# Side-chain changes in a minibinder against Pseudomonas YbaZ

The site on the Pseudomonas DNA base-flipping protein YbaZ mixes nonpolar side chains with polar and charged groups across helices and loops. A binder must displace water from this surface while making up for the hydrogen bonds that the water supplied.

Target sequence: MTDEFNSQLHNTADHTAAIRRTALYTVLAQVPEGKVVTYGQLAELAMLGRAARWVGRTLSQLPDGTRLPWHRVVAAGGRLSLDAGTCSGAEQRARLRSEGVLIMKNRVDMARHGWRPEQACG

Starting minibinder, 91 residues: SDDEYDPNDDEEELERLRRELEELIREVKEAYRKRGYRLTVKIEPPSFGNDPELKLVRIFDQNGNSVFMGLLYRSPKGYRKLMKKLRKLLQ

All structures and binding effects described here are computed, not measured. Each design modifies the best one so far, called the working design, and its changes are kept only where stated.

Design 1. With R58K+L71M, predicted binding goes down. In the starting binder, R58 on strand 2 hydrogen-bonds to target Q30, and L71 on strand 3 lies against target A23, T26, V27 and A46. The variant cannot be placed reliably. The shorter lysine may miss the hydrogen bond, but this design cannot separate the two changes.

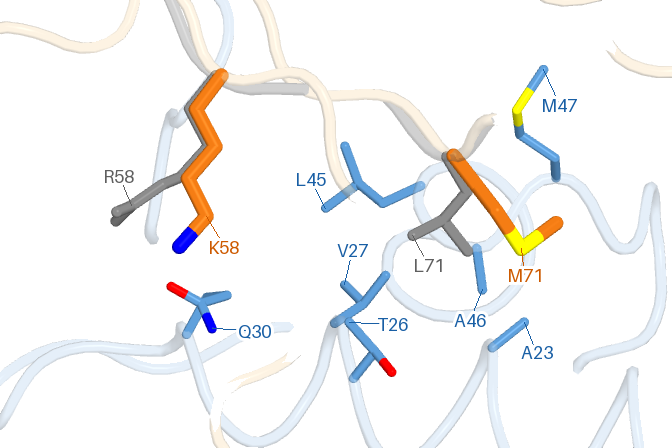
R58K+L71M laid onto the earlier pose near target A23, T26, V27, Q30 and A46, with old side chains gray, new ones orange and target residues blue. Here and below, any dashes link polar atoms that lie close in one sampled model; the text goes by what most predictions agree on, which may be fewer bonds.

Design 2. In the K55Y variant, predicted recognition of the target is about the same. Binder K55, on strand 2, has no steady target contact, which may explain the tolerance, although the variant's pose is uncertain.

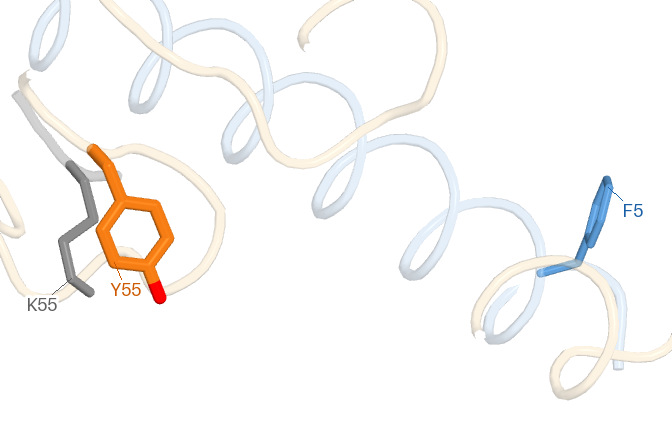
K55Y, shown with target F5.

Design 3. R35N+M69H is predicted to reduce affinity relative to the working design. Binder R35 on helix 1 only grazes target C121, whereas M69 on strand 3 nestles among target V27, Q30, L45, W115 and P117. A rigid, polar histidine in that largely nonpolar setting is the likelier cause, but neither change is isolated and no reliable pose emerges.

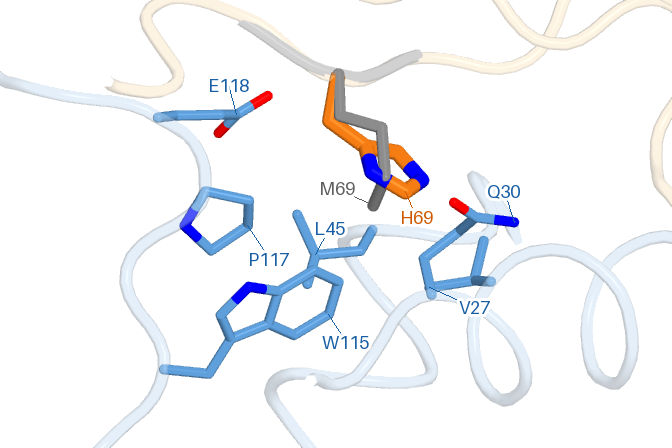
M69H laid onto the earlier pose among target V27, Q30, L45, W115 and P117.

Design 4. The M69R variant, modelled with the target, appears to be a weaker binder. Here the loss belongs to binder position 69 alone. The new contacts are unresolved, but burying a charge where methionine meets target V27, L45 and W115 is probably costly.

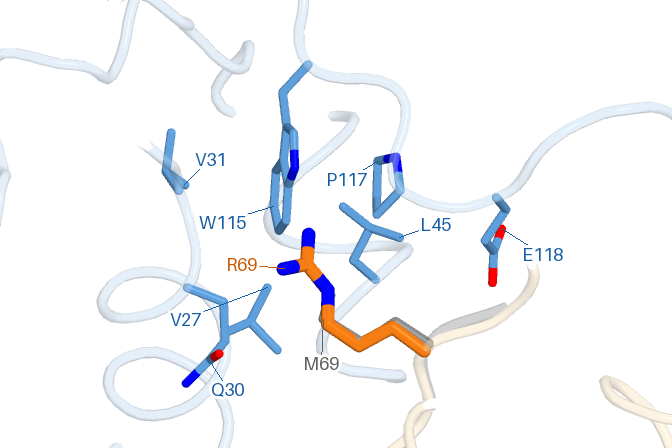
M69R laid onto the earlier pose among target V27, Q30, L45, W115 and P117.

Design 5. Under R74Q, computed affinity hardly moves. Binder R74 sits in a loop with no regular partner on the target, so its charge seems dispensable, though the variant's placement is doubtful.

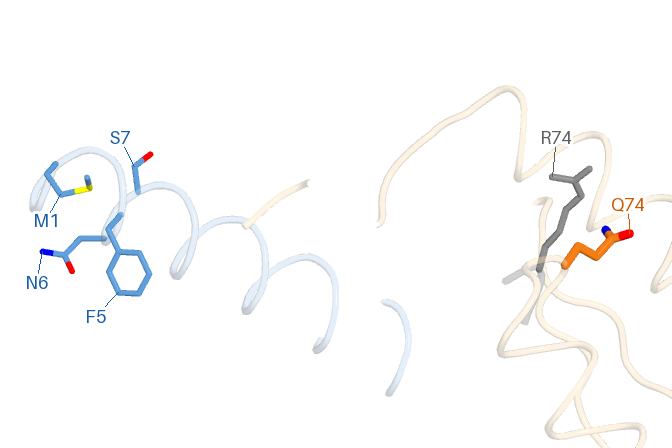
R74Q, shown with target M1, F5, N6 and S7.

Design 6. With Y5F, predicted binding goes up. The change removes a hydroxyl from a loop near the binder's N terminus. Neither ring contacts the target consistently, so the contacts do not explain the gain. Y5F enters the working design.

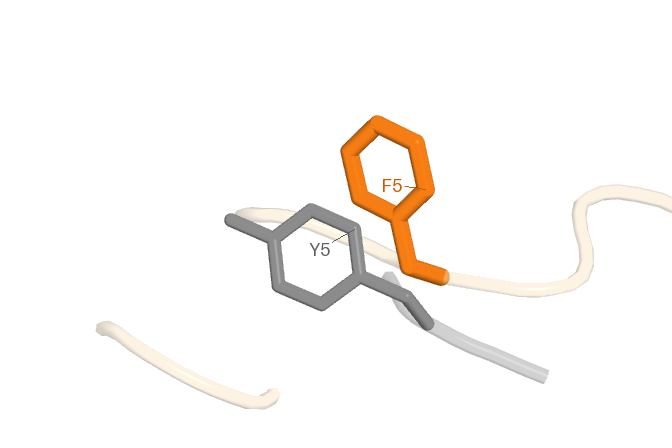
Y5F, with the earlier binder laid onto the new pose and no target residue near enough to draw.

Design 7. In the L71M variant, predicted recognition is better. The working design's leucine touches target A23, V27 and A46. Methionine keeps these contacts, reaches target T26 and forms a backbone-to-backbone hydrogen bond with target L45, perhaps because an unbranched side chain lets strand 3 settle more closely. Binder P46, L54 and V67 gain contacts with target T22, I19 and Q119, respectively, while binder Y32, R35 and Y37 release target C121. L71M is kept. Its effect here points to R58K as the liability in design 1, although that design lacks Y5F.

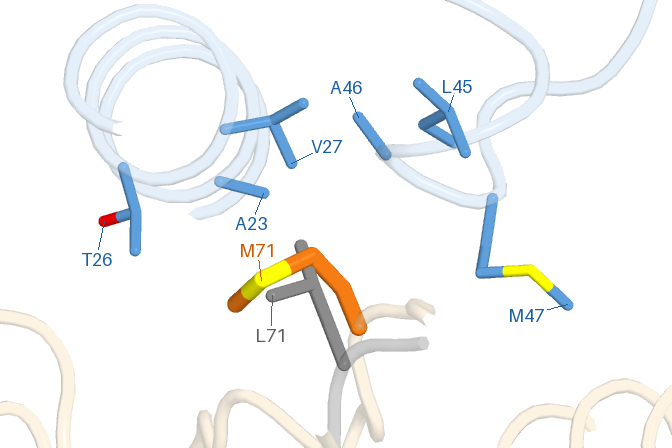
L71M among target A23, T26, V27, L45, A46 and M47.

Design 8. R58L is predicted to reduce affinity sharply. The leucine side chain cannot replace arginine's hydrogen bond to target Q30, and the variant has no dependable pose. Taken with design 1, this suggests that arginine's reach and hydrogen-bonding geometry matter beyond its positive charge.

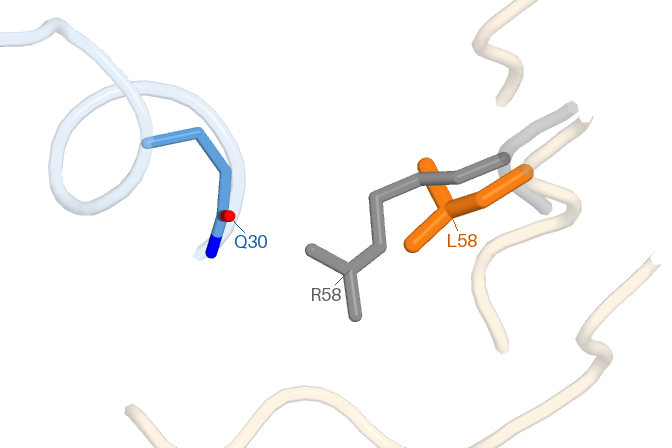
R58L laid onto the earlier pose beside target Q30.

Design 9. The modelled S47Q variant appears to be a stronger binder. In this binder loop, serine brushes target T26, while the longer glutamine brushes target A29 and Q30. Binder Y37 regains target C121, and binder V67 loses its backbone hydrogen bond to target Q119. These mixed shifts give no clear reason for the gain. S47Q is carried forward.

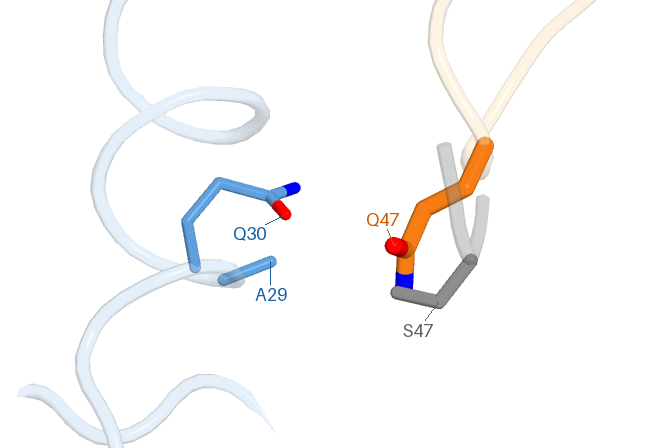
S47Q beside target A29 and Q30.

Design 10. Under N8E, expected affinity is essentially unchanged. Neither residue at this binder loop position holds a target contact, so the added charge probably stays in water.

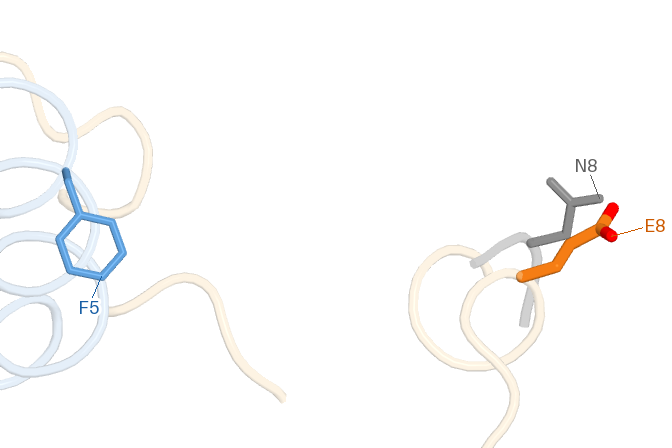
N8E, shown with target F5.

Design 11. With F5I, predicted binding stays about level. Like phenylalanine, isoleucine at binder position 5 makes no lasting target contact. An aromatic ring seems unnecessary here, but the working design retains F5.

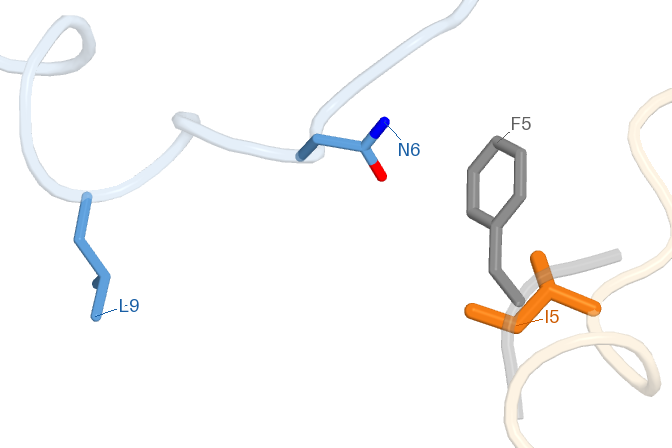
Binder change F5I, shown with target N6 and L9.

Design 12. In the Q47E variant, predicted recognition is intact. Glutamine's glancing contacts with target A29 and Q30 give way to equally light ones with target T26 and A29. This peripheral position apparently accepts an amide or an acid of similar length. Binder Q47 stays.

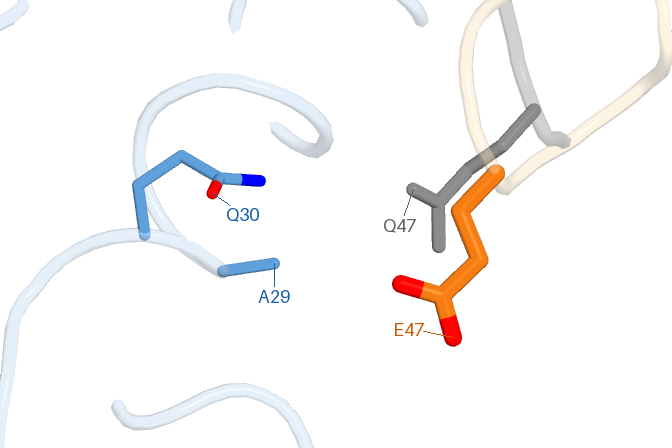
Q47E beside target A29 and Q30.

Design 13. L54F is predicted to reduce affinity greatly. On binder strand 2, leucine fits against target I19, T22 and A23, and phenylalanine adds target T26. Binder M71 gains target M47 but loses its backbone hydrogen bond to target L45, and binder P46 loses target T22 and T26. The larger ring probably wedges against the target helix, making its extra contact at the expense of other binder residues.

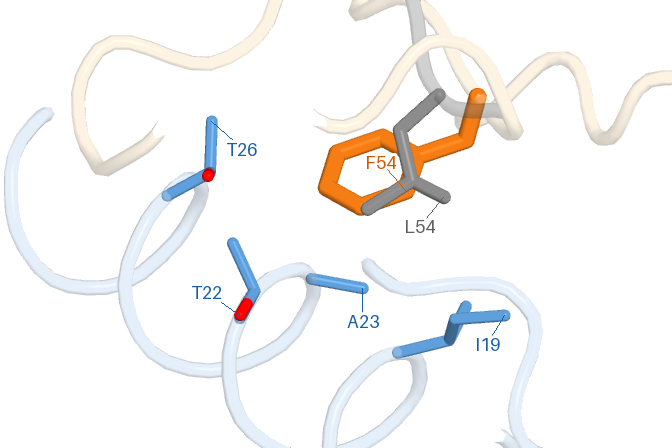
L54F among target I19, T22, A23 and T26.

Design 14. The modelled P76Q variant seems no different as a binder. Neither residue at this position in binder helix 2 engages the target steadily. Binder K81 loses its hydrogen bond to the backbone of target M47, which suggests that this bond contributes little.

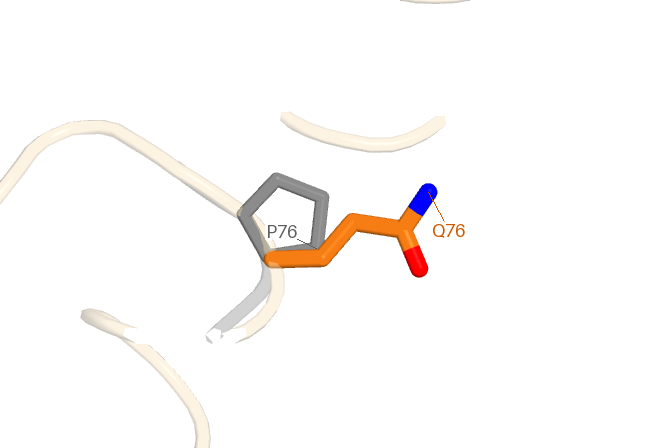
P76Q, with no target residue near enough to draw.

Design 15. Under P7F, computed affinity holds roughly steady. This binder loop position has no persistent target contact before or after, so the added nonpolar surface apparently goes unused.

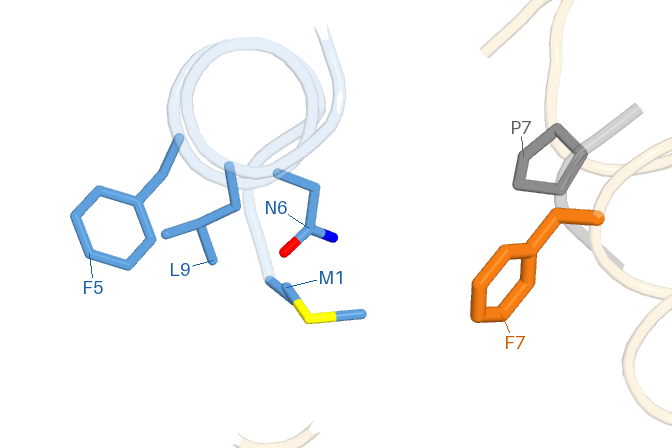
P7F, shown with target M1, F5, N6 and L9.

Design 16. With M69Q+R74Y, predicted binding falls steeply. In the working design, M69 rests against target Q30, W115 and P117, and its backbone hydrogen-bonds to target E118. Binder R74 has no steady partner. The variant yields no trustworthy pose. Designs 4 and 5 make the polar glutamine at position 69 the likelier cause, although a cost from the tyrosine cannot be excluded.

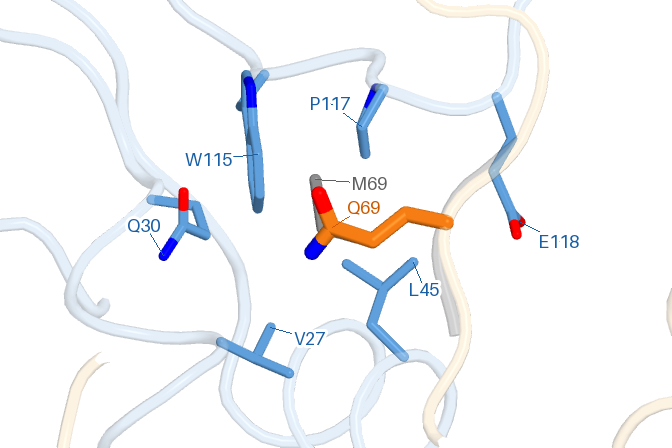
M69Q laid onto the earlier pose among target Q30, W115, P117 and E118.

Design 17. In the E4I+D51T variant, predicted recognition is better. Both changes remove negative charges from binder loops. E4 has no steady contact, whereas I4 grazes target R20. T51 keeps the aspartate's light touch on target I19 and also brushes target T22. Elsewhere, binder F5 now meets target I19, binder E53 hydrogen-bonds to target H15, and binder V67 recovers its backbone bond to target Q119. Binder M71 loses target V27, and binder K81 loses its bond to target M47. Less charged loops may lie more easily against the target helix, but neither change can be credited alone. Both are kept.

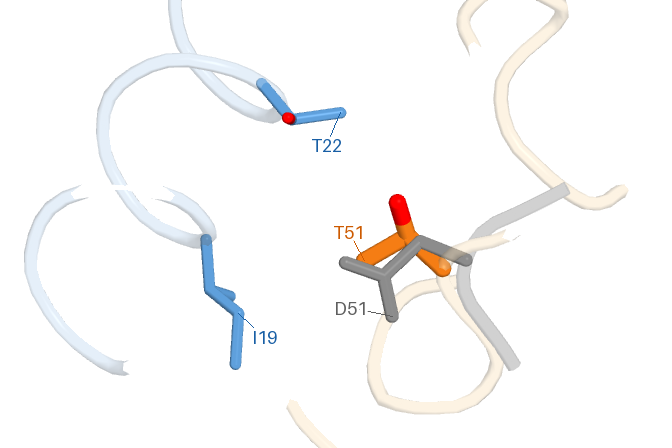
D51T beside target I19 and T22.

The best design overall is design 17, which carries E4I+Y5F+S47Q+D51T+L71M. It is predicted to bind far better than the start, and its interface is modelled with confidence.

Final sequence: SDDIFDPNDDEEELERLRRELEELIREVKEAYRKRGYRLTVKIEPPQFGNTPELKLVRIFDQNGNSVFMGMLYRSPKGYRKLMKKLRKLLQ

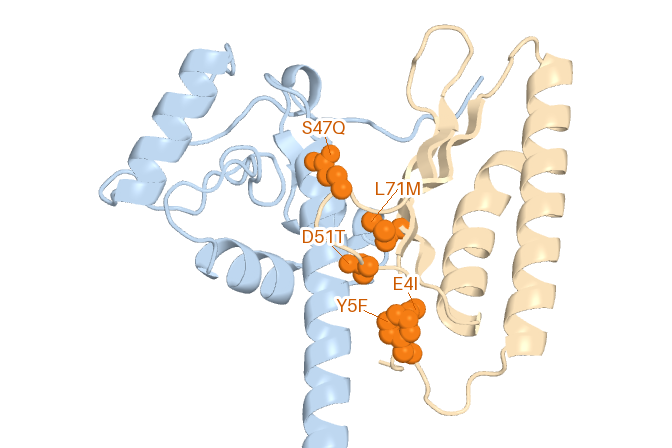
The final complex, with the target pale blue, the binder pale orange and side chains that differ from the start shown as orange spheres.

The predictions favor a binder whose strands present closely fitting nonpolar side chains. Flexible methionine suits binder position 69, against target Q30, W115 and P117, and position 71, against target A23, T26, A46 and M47. Leucine suits position 54, against target I19, T22 and A23. Binder F5, P46, F48, L56 and Y73 extend this packing in the final model, although only position 5 among them is varied.

Among the polar contacts, the predictions favor arginine at binder position 58, hydrogen-bonded to target Q30. The final model also has backbone hydrogen bonds from binder V67, F68 and M71 to target Q119, P117 and L45, respectively, and a salt bridge from binder K85 to target E118. In the binder's loops, the preferred residues are phenylalanine or isoleucine at 5, glutamine or glutamate at 47, and I4 together with T51. Single changes at binder positions 7, 8, 55, 74 and 76 make little predicted difference. The predictions argue against a polar or charged side chain at 69, a bulky ring at 54, and the loss of arginine at 58.